The starting design is a 63-residue minibinder that lays two helices against a helix and nearby loop of its target, an ArsR family transcriptional regulator from Streptomyces.

Target: MLVPRTPQHSVHLADPRALRAYTHPTRMKLVGLLRVEGPFTATRAAELTGESVASCSYHLRMLEKYGLVEEAEGGQGREKPWRATARYTDWQDADSEAAEALSMAVVERYFELMAHAIETRQQLPREWREAEQFGDDIVYLTAAELAQLRERLSALLEPYGERFNDASRRPEGAEPVTMLHIAFRNRRGETAP

Starting binder: GKKELEEQLGRLQKLLAENQRIKARYDAGAPTLENARMAHFVGKLIDMLAAMIENVKRKIAAA

Co-folded model of the target and the binder:
């Protein structure tokens, strides 16, 4: 039996080696799956990703080296399950080549998720299709105002946080929803979408 | 390295093609406001993917 444990809110990556370790497509996918469906073993990870057990085991150990995942207690004796150490990953620093590469890899992954969601949208029940949002805005803000808006959005989502860690808190019909929060200052001479 | 950039380029090109197919489907569908809005949004994704691809090509050429 797995021992329940609430992960930390965020893991902060600053070391270029940690950033590079996380940047791999399979490793990013494994962290995401562990946050939603974990804890699970490398064997289960292979089922979920379509990778070999050896490949998943290698990637999980690379993630463990930098504190993104850890072995969990419980489960079957010889093969221990893994869990994510935090609910979110954050990183900072446009000055680092490794941080830039991770940011681009994250963008790439979100394009994959959005394309799938958009492609299959017609298969959703009407109530879900009407609730989904695909769009963008242009707003004129100071840097301080943008930072404040970010904090307000975080606060708006906070009451739903307990549902992440405790399935018994989820109302009937609740489904995982990906919410992307991307806001950046436009660069001179470029039109935003 | 250069090999990793080339792999990234391949993945981005595949994503671009996928989004182009999605946009074509909405463009060919019923002329509803919803379909027009979705086609417009996917068009913006296509433009962003094209820009990302050009950036990766520049990095490959510089490597």
């Amino acid at each position: 039996m797995l021992v329940p444990r609430t992960p930390q809110h965020s893991v902060h990556l600053a070391d270029p080696r940690a950033l590079r370790a996380y940047t791999h497509p399979t490793r990013m996918k494994l962290v995401g799956l562990l946050r939603v469906e974990g804890p699970f073993t490398a064997t289960r990870a292979a089922e979920l990703t379509g990778e070999s057990v050896a490949s998943c085991s290698y990637h999980l150990r690379m993630l463990e080296k930098y504190g993104l995942v850890e072995e969990a207690e419980g489960g079957q004796g010889r093969e221990k399950p893994w869990r994510a150490t935090a609910r979110y990953t954050d990183w900072q620093d446009a000055d680092s080549e490794a941080a830039e590469a991770l940011s681009m890899a994250v963008v790439e992954r979100y394009f994959e998720l959005m394309a799938h969601a958009i492609e299959t949208r017609q298969q959703l029940p009407r109530e879900w299709r009407e609730a989904e949002q695909f769009g963008d805005d242009i707003v004129y803000l100071t840097a301080a105002e943008l930072a404040q808006l970010r904090e307000r959005l975080s606060a708006l989502l906070e009451p739903y946080g307990e549902r992440f860690n405790d399935a018994s808190r989820r109302p009937e019909g609740a489904e995982p929803v990906t919410m992307l929060h991307i806001a950046f200052r436009n660069r001179r001479g470029e039109t935003a979408p | 390295g250069k090999k990793e950039l080339e792999e990234q380029l391949g993945r981005l090109q595949k994503l671009l093609a996928e989004n182009q197919r999605i946009k074509a489907r909405y463009d060919a569908g019923a002329p509803t406001l919803e379909n027009a809005r979705m086609a417009h949004f996917v068009g913006k994704l296509i433009d962003m993917l094209a820009a990302m691809i050009e950036n990766v090509k520049r990095k490959i050429a510089a490597a």

The binder's nonpolar side chains cover target Phe111, Met114, Ile118 and Phe134, with salt bridges around the edges. All structures and binding outcomes here are computational estimates, and none has been measured.

The first design carries p.Arg11Gln and p.Arg25Gln. In the parent, meaning the best binder so far, Arg11 touches target Pro25 and pairs with Glu108, while binder Arg25 hydrogen-bonds to the target's Glu119 backbone. Following these edits, predicted binding is greatly reduced. No reliable pose emerges, but losing two positive charges beside an acidic helix is a plausible cause.

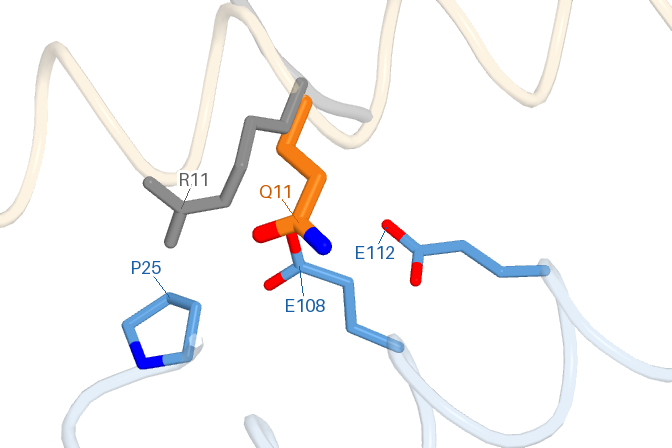
Edit p.Arg11Gln on the parent's pose, with the old side chain gray, the new orange, and target Pro25, Glu108 and Glu112 blue. These views use one predicted model apiece and draw its polar contacts as dashes; a bond that most other predictions lack is treated as absent in the text.

Next, p.Lys44Asn replaces a lysine that pairs with target Asp136 and touches Pro193, and p.Leu49Tyr replaces a leucine against target Phe111. Modeling suggests that the binder loses affinity. Its placement is uncertain; the lost charge or tyrosine's bulk could be responsible.

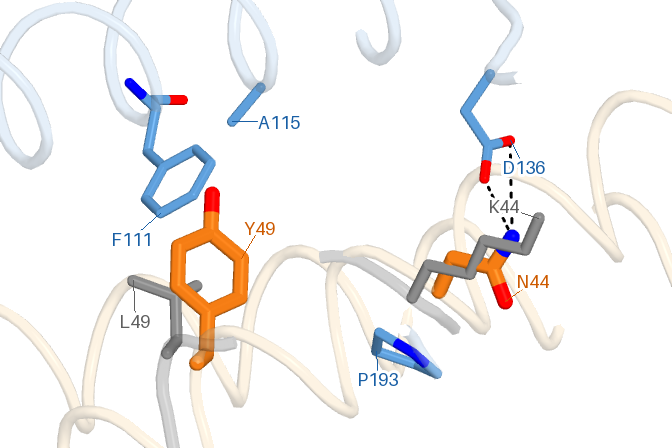
Edits p.Lys44Asn and p.Leu49Tyr with target Phe111, Ala115, Asp136 and Pro193.

Edits p.Met38Leu and p.Met48Ile exchange two methionines, the first against target Ile118, Arg121 and Phe134, the second against Phe111. They may render the binder less potent than the parent. The new contacts are unresolved, though branched side chains perhaps fit less readily than flexible methionine.

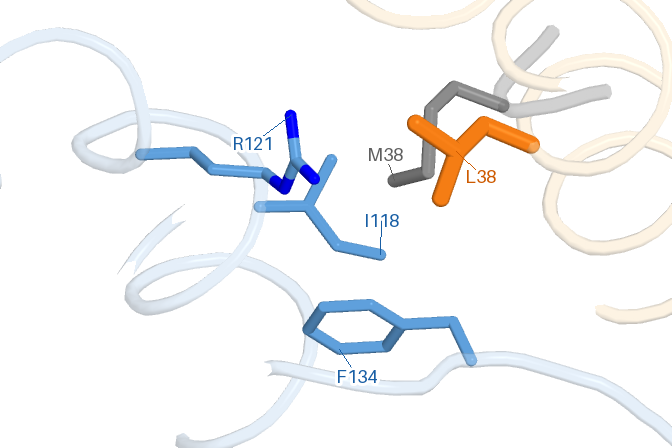
Edit p.Met38Leu with target Ile118, Arg121 and Phe134.

With p.Arg11Tyr and p.Leu45Val, the changes fall on the partner of target Glu108 and a leucine covering target Phe111 and Met114. This design underperforms the parent in predicted binding. It has no dependable pose, but tyrosine cannot keep the salt bridge, and valine may fall short of the patch.

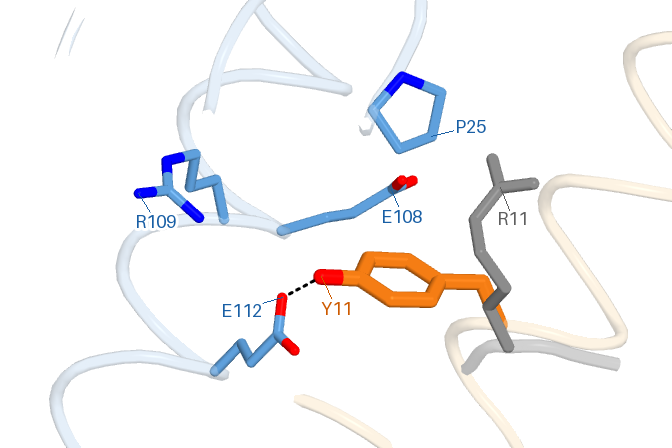
Edit p.Arg11Tyr with target Pro25, Glu108, Arg109 and Glu112.

Edit p.Ile22Met alters a contact with target Ala115 and Glu119, while p.Phe41Leu removes a ring lying against target Ile118, Phe134 and Gly135. Following both, computed binding is reduced. The geometry is unclear; since both sites stay nonpolar, shape probably matters.

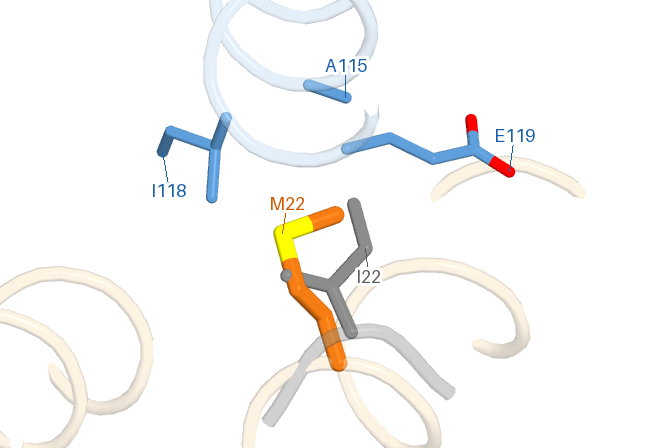
Edit p.Ile22Met with target Ala115, Ile118 and Glu119.

Edits p.Leu15Ala and p.Lys59Leu replace a leucine resting on target Phe111 and Glu112 and a lysine paired with target Glu100. Modeling suggests a large loss of affinity. No trustworthy arrangement is found, possibly because a central cavity opens as a peripheral salt bridge disappears.

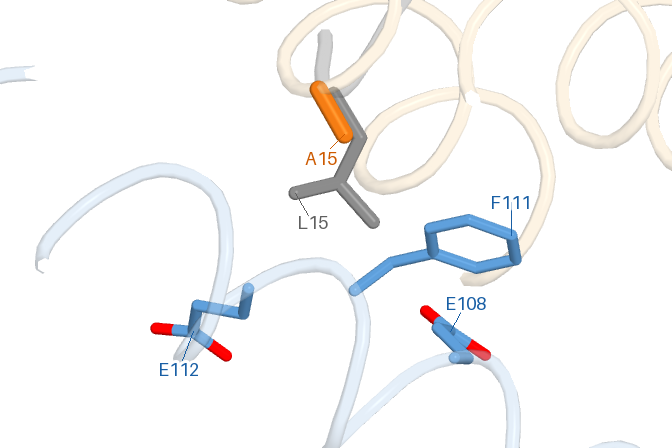
Edit p.Leu15Ala with target Glu108, Phe111 and Glu112.

Another design combines p.Leu15Tyr, at the contact with target Phe111 and Glu112, with p.Phe41Leu, beside target Phe134. The pair may render the binder far less potent. Its contacts cannot be assigned, but the drop exceeds that of the earlier p.Phe41Leu design, hinting that tyrosine fits position 15 poorly.

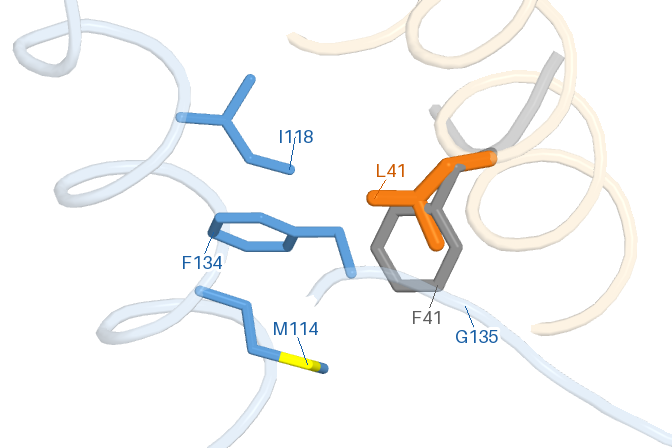
Edit p.Phe41Leu with target Met114, Ile118, Phe134 and Gly135.

Edit p.Arg25Val removes the hydrogen-bond donor to target Glu119, and p.Met48Arg replaces a methionine on target Phe111. This binder is predicted to underperform the parent by a wide margin. Its pose is unsettled; burying a charge in a nonpolar patch may compound the missing bond.

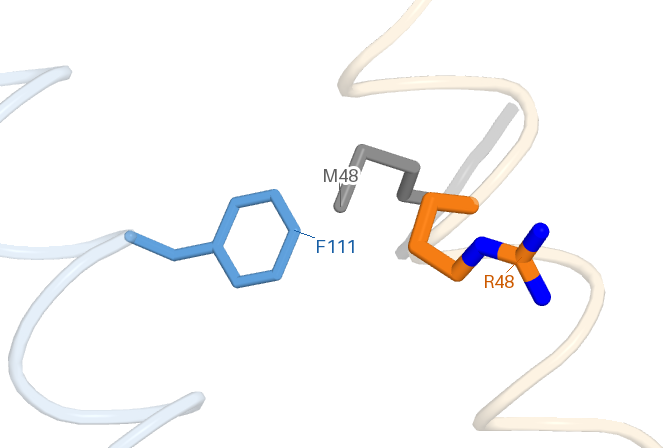
Edit p.Met48Arg with target Phe111.

Edits p.Leu15Val and p.Leu45Phe shrink one leucine touching target Phe111 and enlarge another. Following this exchange, modeled binding falls steeply. No convincing complex results, suggesting that volume added at one site cannot replace leucine's fit at the other.

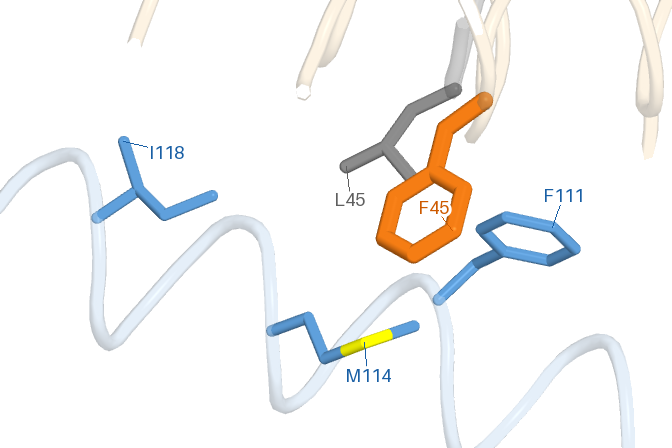
Edit p.Leu45Phe with target Phe111, Met114 and Ile118.

Edit p.Glu34Gln neutralizes the partner of target Arg121, and p.Phe41Ile replaces the ring against target Phe134 and Gly135. Modeling suggests that affinity declines. Without a clear pose, the cost could lie in the lost salt bridge, the lost aromatic face, or both.

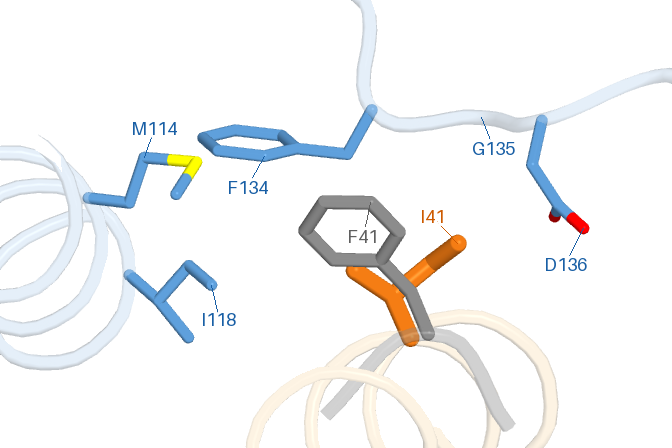
Edit p.Phe41Ile with target Met114, Ile118, Phe134, Gly135 and Asp136.

Edit p.Asn19Glu changes a residue that only grazes target Ala115, alongside p.Leu49Tyr at the contact with target Phe111. Together they may leave the binder much less potent. The contacts are uncertain, but this fares worse than the earlier p.Leu49Tyr design, perhaps because the acidic target helix repels glutamate.

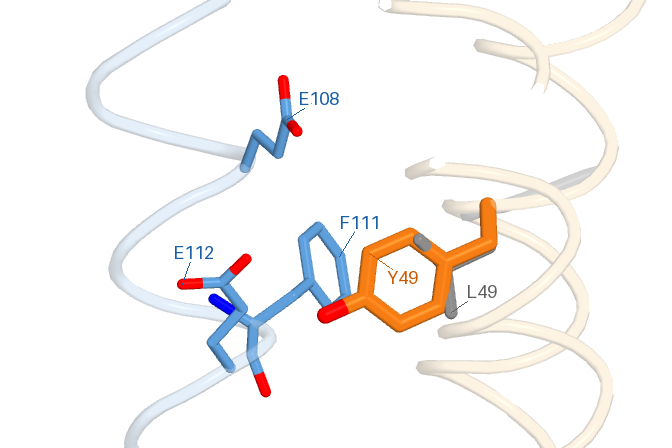
Edit p.Leu49Tyr on the parent's pose, with target Glu108, Phe111 and Glu112.

Edits p.Glu34Val and p.Leu49Pro change the residues meeting target Arg121 and Phe111, respectively. The resulting design falls far behind the parent in computed binding. It cannot be placed reliably; proline probably disrupts the binder's second helix, and valine offers arginine no countercharge.

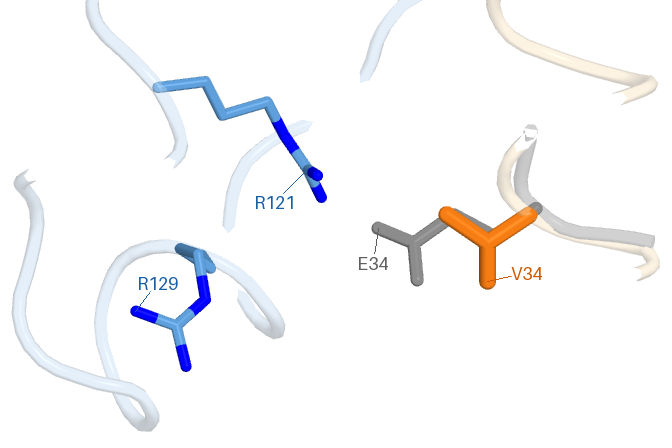
Edit p.Glu34Val with target Arg121 and Arg129.

Edits p.Phe41Trp and p.Leu45Tyr enlarge the side chain on target Phe134 and the one on target Phe111 and Met114. Following these edits, predicted binding is weaker. Crowding between larger rings one helical turn apart is possible, although no firm pose confirms it.

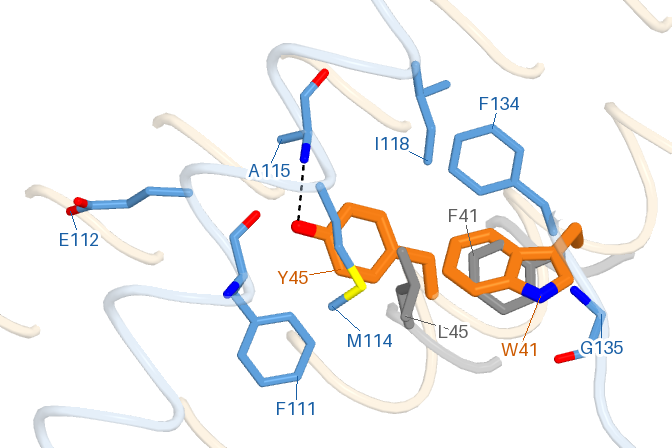
Edits p.Phe41Trp and p.Leu45Tyr with target residues including Phe111, Met114, Ile118 and Phe134.

With the starting design still the parent, p.Glu18Arg reverses a charge that brushes target Ala115, and p.Glu34Asp shortens the partner of target Arg121. Modeling suggests a large gain in affinity, and this design becomes the parent. Binder Arg18 lies against target Ala115 and forms a salt bridge with Glu119. Binder Asp34 keeps the bridge to target Arg121, and binder Phe41 gains contact with target Met114. Turning likely repulsion into attraction at position 18 could explain the gain, but neither edit is tested alone.

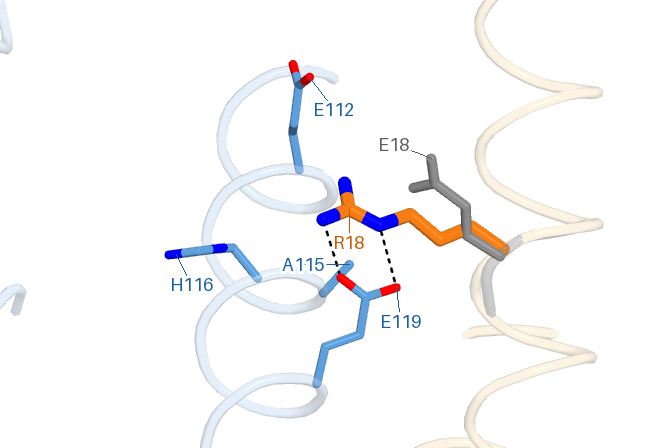
Edit p.Glu18Arg with target Glu112, Ala115, His116 and Glu119.

On this parent, p.Gln8Tyr replaces a glutamine in slight contact with target Met104 and Glu108, and p.Leu49Arg replaces a leucine on target Phe111. These edits may render the binder far less potent, and neither is kept. The pose is indeterminate, but arginine, like tyrosine and proline, may be a poor substitute for leucine's compact nonpolar packing.

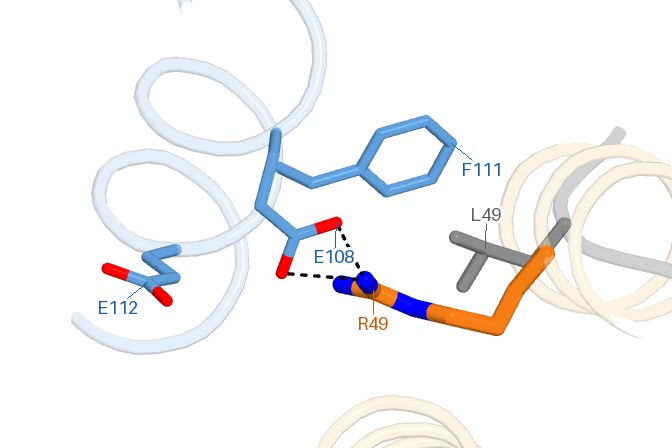
Edit p.Leu49Arg with target Glu108, Phe111 and Glu112.

Edits p.Asn19Tyr and p.Arg25Lys change two residues only lightly engaged in this parent, the first with target Ala115, the second with target Glu119 and Gln122. The design outperforms the parent in predicted binding, and both edits are kept. Binder Tyr19 rests against target Phe111 and Ala115 and hydrogen-bonds to their backbone. Binder Lys25 has no persistent contact, and binder Phe41 loses touch with target Met114 and Ile118. Tyrosine's ring and hydroxyl plausibly outweigh those losses, though the two edits' contributions cannot be separated.

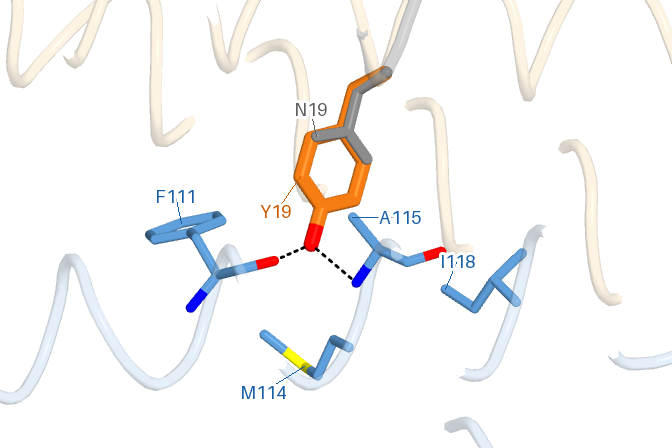
Edit p.Asn19Tyr with target Phe111, Met114, Ala115 and Ile118.

The best design overall carries p.Glu18Arg, p.Asn19Tyr, p.Arg25Lys and p.Glu34Asp. Its interface is modeled with confidence, and it is predicted to bind far better than the start.

Final binder: GKKELEEQLGRLQKLLARYQRIKAKYDAGAPTLDNARMAHFVGKLIDMLAAMIENVKRKIAAA

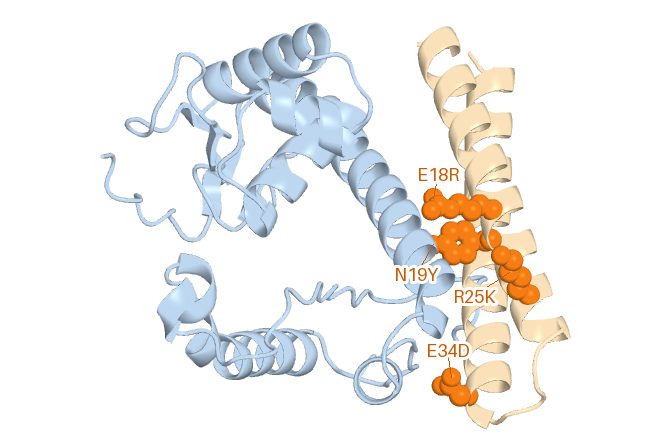
The final complex, with the target pale blue, the binder pale orange and the changed side chains as orange spheres.

For this target, the predictions favor a closely fitted nonpolar core. Binder Leu15, Leu45, Met48, Leu49 and Met52 surround target Phe111; binder Met38 and Val42 cover target Ile118; binder Ile22 meets target Ala115; and binder Phe41 lies on the target loop at Phe134 and Gly135. Tyrosine at binder position 19 extends this core and adds hydrogen bonding.

Around it, they favor complementary charges: binder Arg11, Arg18 and Lys44 opposite target Glu108, Glu119 and Asp136, and an acid at binder position 34 opposite target Arg121. They disfavor removing those charges, resizing or charging the core side chains, and putting proline in the second helix. Because every design changes two residues, each single-position preference remains an inference.